# Nanobody variants against a mycobacterial colicin D immunity protein domain

The target is a colicin D immunity protein domain-containing protein from Mycobacterium.

Target sequence: MTNDDVSRDRTAYLRQLALDSLNSYGGGFADLERVDRDLKSIIRSLNDVADPSWTSSLLRLWGQLEIIYALALDEERFRLSEEDEAYVQGVIAELRAKLRGYNLPPVRDTDEETR

Starting nanobody, numbered sequentially along the chain: EVQLVESGGGLVQAGGSLRLSCAASGSLGNVLLMRWYRQAPGKQRELVASIANAGFTFYVDSVKGRFTISRDNAENTLYLQMNSLKPEDTAVYYCWDFRRGSTLRKYWGQGTQVTVSS

The two are predicted to dock like this:
């Protein structure tokens, strides 16, 4: 197994872990806190093994969740407003799309150009 | 320390358009989120639209498709383009931002009156 095979398998695993966290989001402050924490950790791990431009785009989207989380903490609230909830759902949808749209390199395909 | 100043309000006929501006006294580089709020007489202040530092936007249903929020980092200005105005849009409109300095800070503008005549 090559280093490229290990990185691709690791990326696929981490991508699914992120999707699982996002797909389980049911709303509210506690769930936002969990997803915010999960995605931060997963994206940091992805940064070690996946394309940097892709992981940067994920980090930028995660940053939008962090903004709402930070605002909610600053206002000492245990719930999100309807408007903030809609915003978070929009960001989650974009994160989900960005994760699903990543093309993993093929495994040991000698016909594929790697240069 | 940060000053937000709205302009562009006024009297307009129903169906008309206005463009509100919110000039910030400094760079928008550390602004995380900007919003327009409005407050009609006798009502609570309500969110109208938001724009985040990465360009993600949000609109409340009552203005979606009619209003457009945008920001110009070179001019340090937030905009609200308001089209197809209705008398129900009559309110004082407030600019708001949430930014990272030495600590997180929120700033409000002083407001600009929008009056839509029937």
């Amino acid at each position: 197994m090559t280093n490229d095979d290990v990185s691709r398998d690791r990326t696929a695993y981490l991508r699914q872990l992120a999707l699982d966290s996002l797909n389980s989001y049911g709303g509210g402050f506690a769930d936002l806190e969990r997803v915010d924490r999960d995605l931060k950790s997963i994206i940091r791990s992805l940064n070690d093994v996946a394309d940097p431009s892709w992981t940067s785009s994920l980090l930028r989207l995660w940053g939008q969740l962090e903004i709402i989380y930070a605002l909610a903490l600053d206002e000492e609230r245990f719930r999100l407003s309807e408007e903030d909830e809609a915003y978070v759902q929009g960001v989650i949808a974009e994160l989900r799309a960005k994760l699903r749209g990543y093309n993993l390199p093929p495994v040991r395909d000698t016909d594929e150009e790697t240069r | 320390e940060v000053q937000l100043v709205e302009s562009g309000g006024g009297l307009v006929q129903a169906g008309g358009s206005l463009r509100l501006s919110c000039a910030a006294s400094g760079s928008l580089g550390n602004v995380l989120l900007m919003r327009w709020y409005r407050q009609a007489p006798g009502k609570q202040r309500e969110l109208v639209a938001s724009i985040a530092n990465a360009g993600f936007t949000f609109y409340v249903d009552s203005v979606k498709g009619r209003f457009t929020i945008s920001r110009d980092n070179a001019e340090n200005t937030l905009y609200l383009q308001m089209n197809s105005l209705k008398p129900e849009d009559t309110a004082v409109y407030y600019c708001w931002d949430f930014r990272r300095g030495s600590t997180l800070r929120k700033y409000w503008g002083q407001g600009t009156q929008v009056t839509v005549s029937s």

All structures and binding effects described here are computational predictions rather than measurements.

## CDR contacts along the target helices

Variant 1 applies F58L/K106R to the starting nanobody, the initial baseline. Binder F58 packs on target A86 and Y87, and K106 forms salt bridges with target D74 and E75. With these mutations, the binder is predicted to bind much less avidly. No reliable pose emerges, so contacts cannot explain why two conservative changes cost so much.

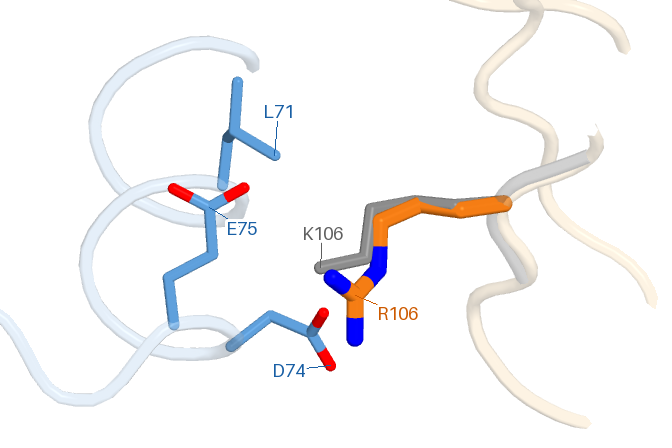
K106R overlaid on the baseline pose near target L71, D74 and E75, with the old side chain gray, the new one orange and target residues blue. These views use one predicted model apiece and draw its polar contacts as dashes; the text goes by what most predictions agree on, which may be fewer bonds.

Variant 2 is L33V/N53V. Binder L33 rests on target I67 and Y87, while N53 grazes target Q64 and I67. Predicted recognition is far poorer, and the complex is too uncertain to interpret. Valine may be too short at position 33, although that mutation is not isolated.

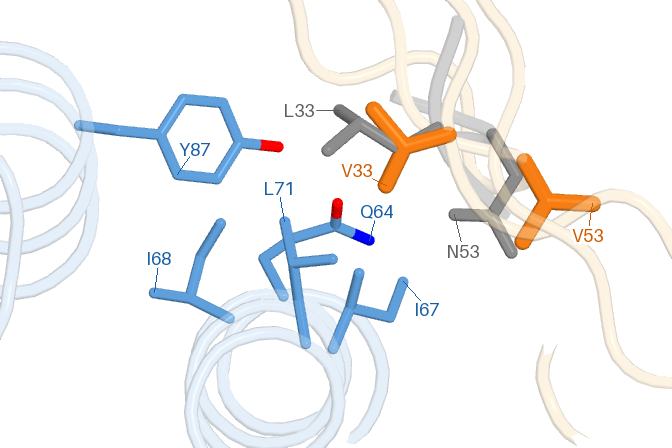
L33V/N53V beside target Q64, I67 and Y87.

Variant 3 is A54S/F56Y. Binder A54 only brushes target R60 and Q64, whereas F56 lies against target Y87, V91 and E94. The variant is expected to fall far short of the baseline in binding. Each mutation adds just a hydroxyl group, and without a dependable pose the loss remains unexplained.

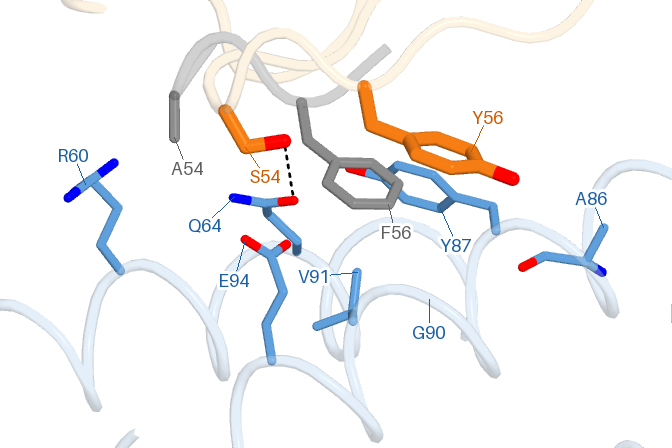
A54S/F56Y near target R60, Q64, Y87 and E94.

Variant 4, A52V/A54H/F56N/F58Y, changes both CDR2 phenylalanines on target Y87, together with A54 and with A52, which skims target Q64 and Y87. The binder is predicted to bind far less avidly. Its placement is unresolved; losing the ring's packing at position 56 is one possible cause.

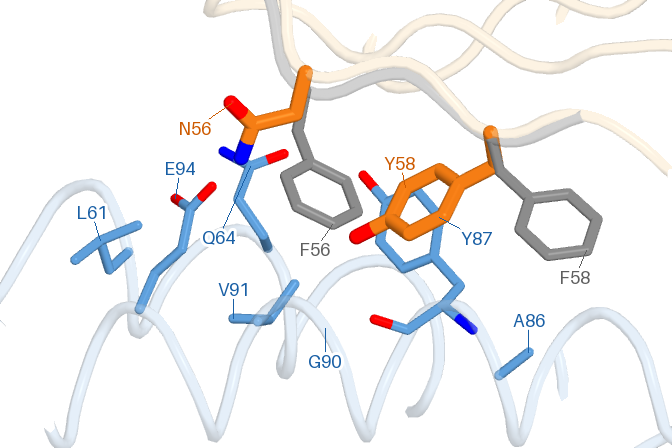
F56N and F58Y overlaid on the baseline pose near target A86, Y87 and V91.

Variant 5 is R35T/F56T/L104Q. Besides F56, it replaces binder R35, which pairs with target D84, and L104, which lightly touches target A70. Modelled recognition is much poorer, with no settled pose. Threonine cannot form the D84 salt bridge, which plausibly contributes.

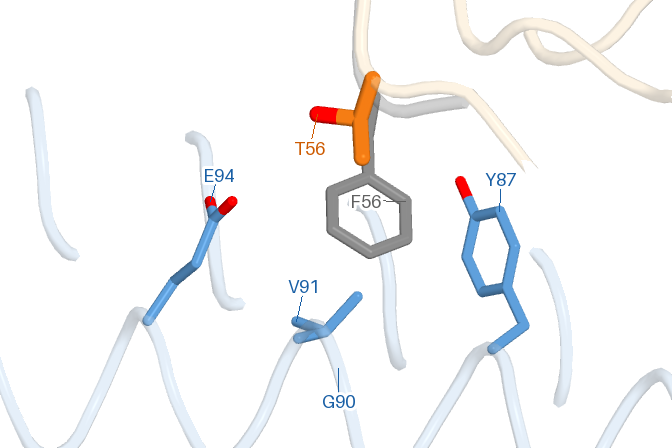
F56T overlaid on the baseline pose near target Y87, V91 and E94.

## CDR2 and the surface around target Q64 and E94

Variant 6, L33M/F56R, revisits the leucine on target I67 and Y87 and the phenylalanine on target Y87, V91 and E94. It is expected to surpass the baseline in binding, and becomes the new baseline. M33 additionally reaches target I68. R56 still packs on target Y87 and V91, but adds a salt bridge to E94 and hydrogen bonds to Q64 and the G90 backbone. Arginine probably suits this mixed surface because its long stem packs while its charged tip finds polar partners, though M33 may share the credit.

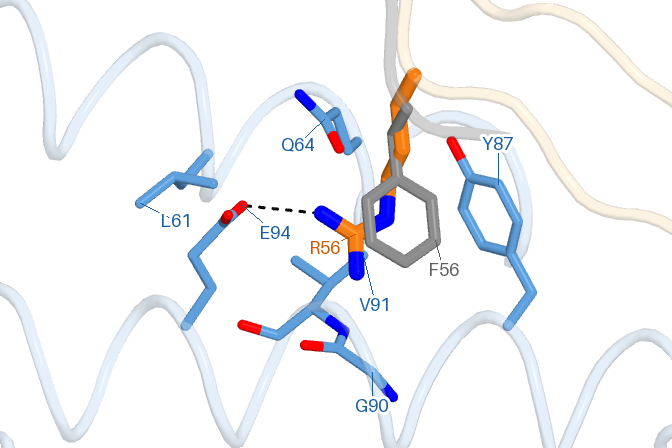
F56R among target Q64, Y87, G90, V91 and E94.

Variant 7, A52V/A54S/R56H, replaces that arginine and two binder alanines at the margins of target Q64, I67 and Y87. With these mutations, the binder is computed to bind much less avidly. V52 now packs on target Q64 and I67, and S54 on target R60. H56 hydrogen-bonds to target Q64 and E94 but loses the salt bridge and the contacts with Y87, G90 and V91, and binder F58 leaves target A86. The shorter, mostly neutral histidine seems a poor substitute.

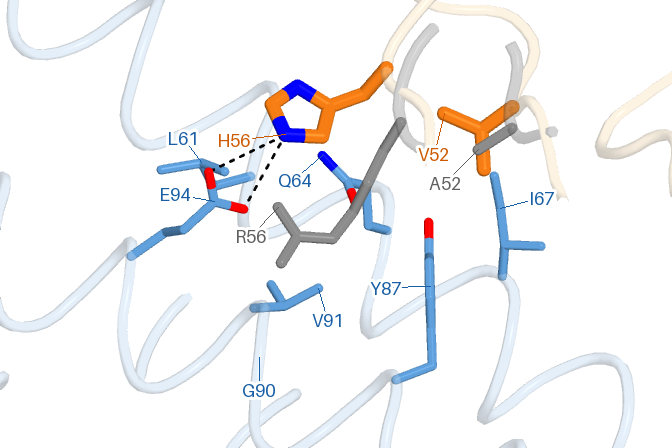
R56H and A52V near target Q64, I67, Y87 and E94.

Variant 8, A52D/A54W/K106R, changes the same marginal alanines and the lysine paired with target D74 and E75. Predicted recognition is better, and all three mutations are carried forward. D52 hydrogen-bonds to target Q64 and Y87, while W54 covers target R60, G63, Q64 and I67. R106 packs on target L71 and E75 and engages D74 through both a salt bridge and a backbone hydrogen bond. Binder F98 loses target I67. The larger side chains likely fill unused space, with the absence of a side chain at target G63 making room for tryptophan.

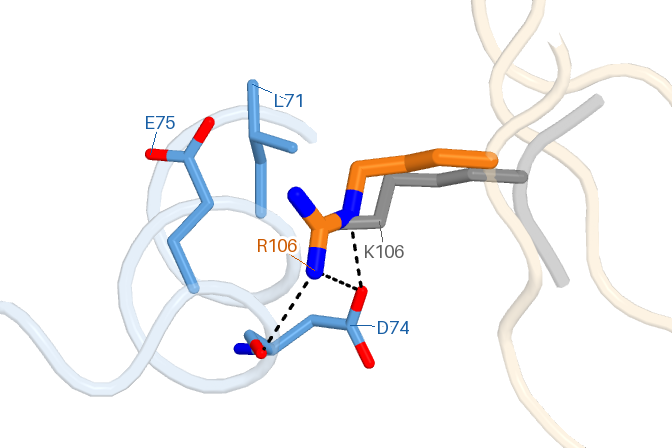
K106R beside target L71, D74 and E75.

## The patch around target Y87

Variant 9 is M33L/F58L. Binder M33 contacts target I67, I68 and Y87, and F58 now contacts target E83, A86 and Y87. The variant is expected to fall well short of the baseline in binding, and yields no credible pose. Trimming two neighbors of Y87 at once may leave it poorly covered.

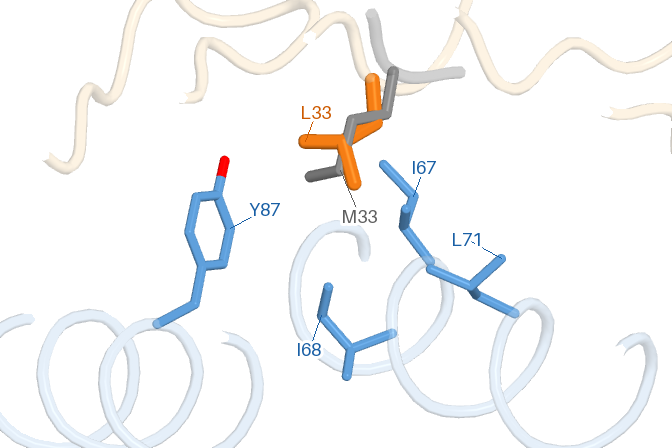
M33L near target I67, I68 and Y87.

Variant 10, G29S/G55D/F58L/R100K, combines the same F58 mutation with three at binder positions that lack stable target contacts. The binder is predicted to bind more avidly, and this variant becomes the baseline. L58 keeps target A86 and Y87 but releases E83, while S29, D55 and K100 make no lasting contact. Binder F98 regains target I67, and R106 adds packing on target D74. These shifts do not clearly explain the gain, but leucine at 58 is evidently acceptable here despite variants 1 and 9.

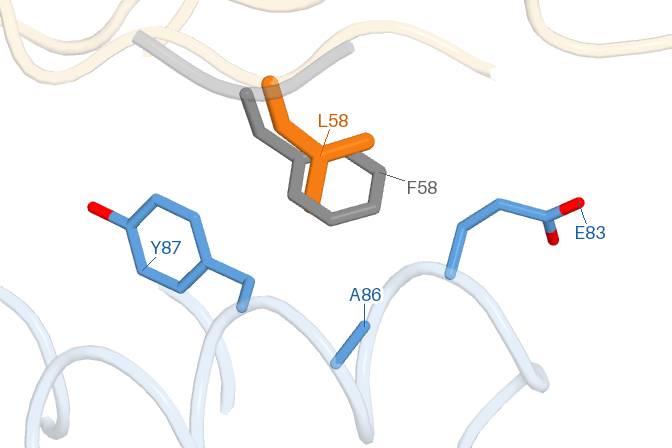
F58L beside target E83, A86 and Y87.

## CDR3 and the flanking CDR contacts

Variant 11 is R35K/F98V/L104K/R106K. It alters the binder arginines paired with target D84 and D74, along with F98, on target I67, A70, L71 and D74, and L104, on target A70 and D74. Computed recognition is far poorer, and no pose is trustworthy. Charge is retained at 35 and 106, so lost nonpolar packing or shorter reach may be responsible.

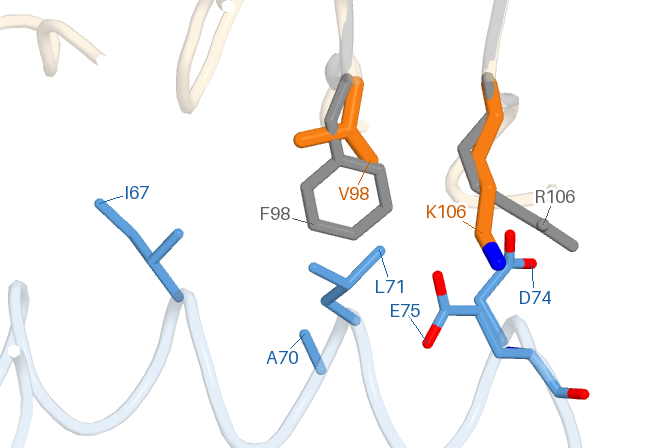
R106K and F98V overlaid on the baseline pose near target I67, L71, D74 and E75.

Variant 12, W54Y/R56Y, replaces the tryptophan over target G63 and the arginine paired with target E94. It is expected to fall short of the baseline in binding. Y54 keeps the tryptophan's partners, but Y56 packs only on target Q64 and Y87, and binder R106 loses some packing on target D74. The missing salt bridge and backbone hydrogen bond at 56 are the likeliest cause.

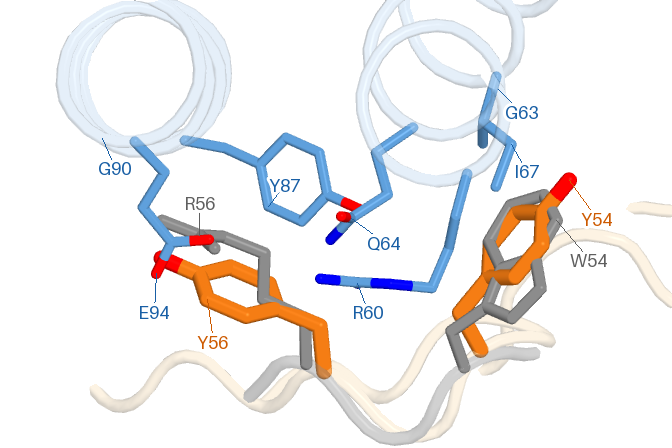
W54Y/R56Y near target R60, G63, Q64, Y87 and E94.

Variant 13 is L32D/R35K/D52R/F98N. Binder L32, D52 and F98 all touch target I67, D52 also hydrogen-bonds to target Q64 and Y87, and R35 pairs with target D84. The binder is predicted to bind far less avidly. No clear pose forms, possibly because polar groups replace the hydrophobic cover on I67 and arginine crowds position 52.

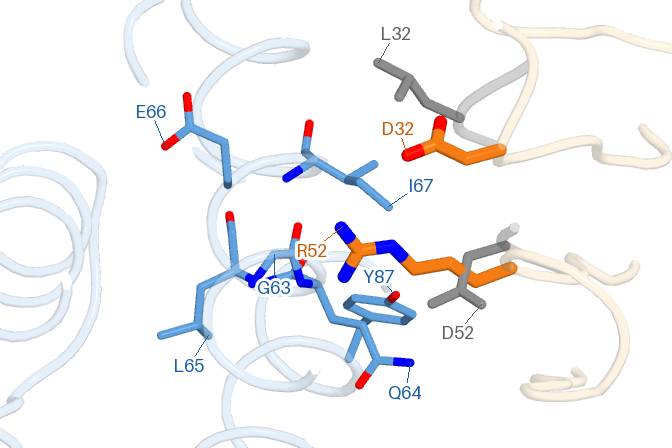
D52R and L32D overlaid on the baseline pose near target Q64, I67 and Y87.

Variant 14, R56Y/R106K, replaces the binder arginines anchored at target E94 and D74. Predicted recognition is much poorer. Y56 shifts to target R60, L61 and Q64 and hydrogen-bonds to E94. K106 forms salt bridges with target D74 and E75 but lacks the L71 packing and backbone hydrogen bond. This suggests that charge is only part of what arginine supplies.

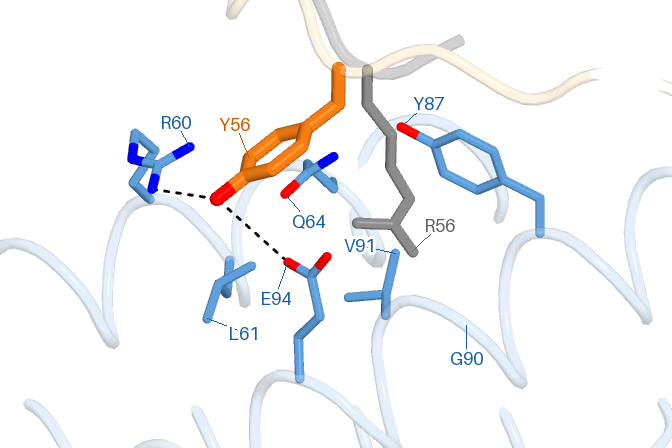
R56Y near target R60, L61, Q64 and E94.

Variant 15, M33D/W54D/F98D, changes three large binder residues that share target I67. It is expected to fall far below the baseline in binding, and its position on the target is undetermined. Aspartate is costly to bury against nonpolar groups, and D98 could also repel target D74.

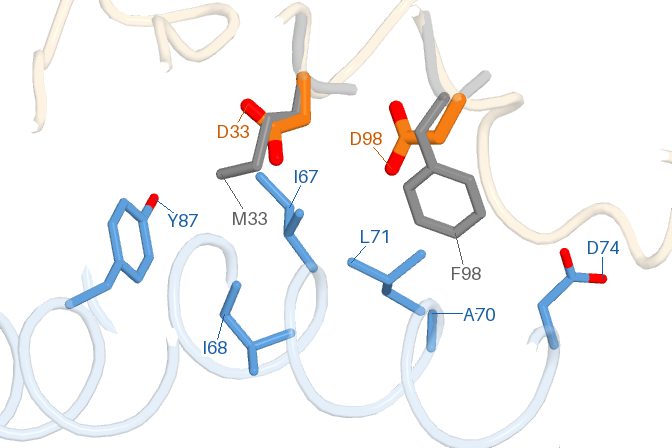
F98D and M33D overlaid on the baseline pose near target I67, L71, D74 and Y87.

Variant 16 is R56Y/L58F/T103G/R106K. Alongside the two anchoring arginines, it changes binder L58, on target A86 and Y87, and T103, which has no persistent contact. With these mutations, the binder is computed to bind much less avidly. F58 recovers target E83, but Y56 only packs, K106 retains only salt bridges, and W54 loses target G63, Q64 and I67. The added changes apparently cannot offset the arginine losses shared with variant 14.

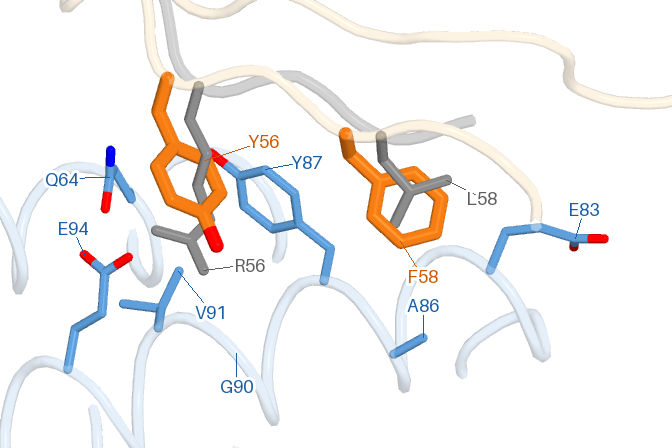
R56Y and L58F near target Q64, E83, A86, Y87 and V91.

Variant 17, L58Q/R106F, replaces the leucine on target A86 and Y87 and the arginine at target L71, D74 and E75. Modelled recognition is far poorer, with no convincing pose. A polar group facing a nonpolar patch and an uncharged ring facing two acids are both plausible mismatches.

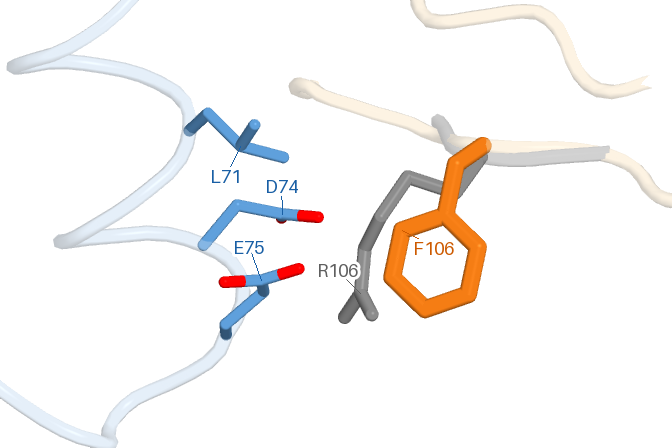
R106F overlaid on the baseline pose near target L71, D74 and E75.

Variant 18 is M33I/D52M/N53V/L104F. Binder M33 and D52 both contact target I67 and Y87, N53 grazes I67, and L104 rests on target A70 and D74. The variant is expected to fall far short of the baseline in binding. I33 reaches only target I67, and M52 trades hydrogen bonds for packing, while V53 and F104 change little. Binder S50 gains hydrogen bonds to target Y87, but W54 loses target G63 and I67, and R56 loses its hydrogen bond to the target G90 backbone. Extra hydrophobic bulk at 52 may displace these CDR2 neighbors.

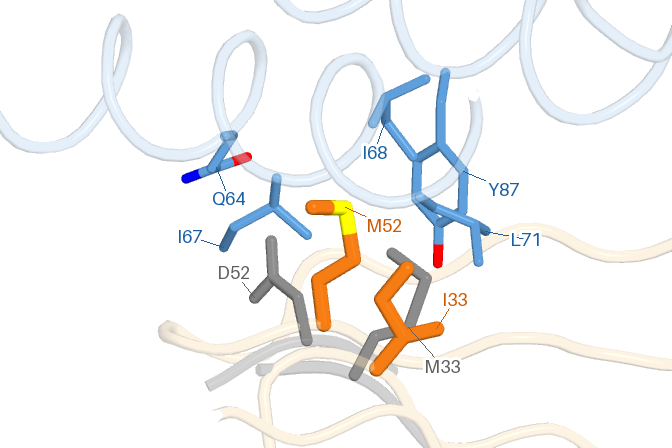
D52M and M33I near target Q64, I67, I68 and Y87.

## Requirements of the target surface

Variant 10 is the best design overall, with a confidently modelled interface and predicted binding far better than that of the starting nanobody. It carries G29S/L33M/A52D/A54W/G55D/F56R/F58L/R100K/K106R.

Its sequence is: EVQLVESGGGLVQAGGSLRLSCAASGSLSNVLMMRWYRQAPGKQRELVASIDNWDRTLYVDSVKGRFTISRDNAENTLYLQMNSLKPEDTAVYYCWDFRKGSTLRRYWGQGTQVTVSS

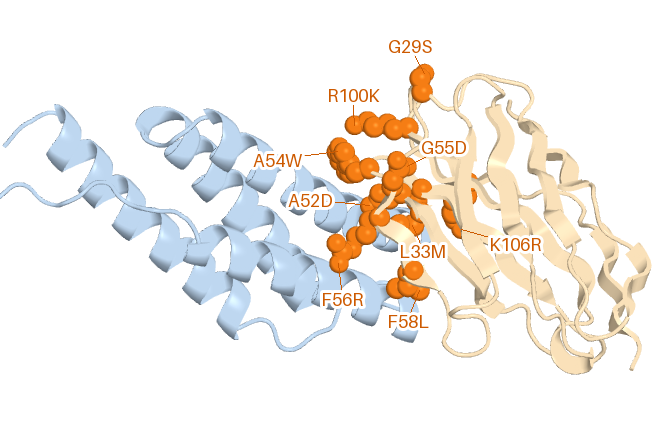
The final complex, with the target pale blue, the binder pale orange and side chains that differ from the start as orange spheres.

The predictions favor hydrophobic cover over target I67, I68, A70, L71 and Y87, supplied by binder L32, M33, W96, F98 and L104, with leucine or phenylalanine at 58. They favor arginines at binder positions 35, 56 and 106, facing target D84, E94 and D74. Around target Q64, they favor a small hydrogen-bond acceptor at binder position 52 and a broad aromatic ring at 54.

They disfavor replacing those arginines, placing short β-branched residues at 33, and putting polar or acidic groups on the hydrophobic patch. Because every variant combines mutations, these preferences are inferences, and the opposite outcomes of variants containing F58L show how much the accompanying residues can matter.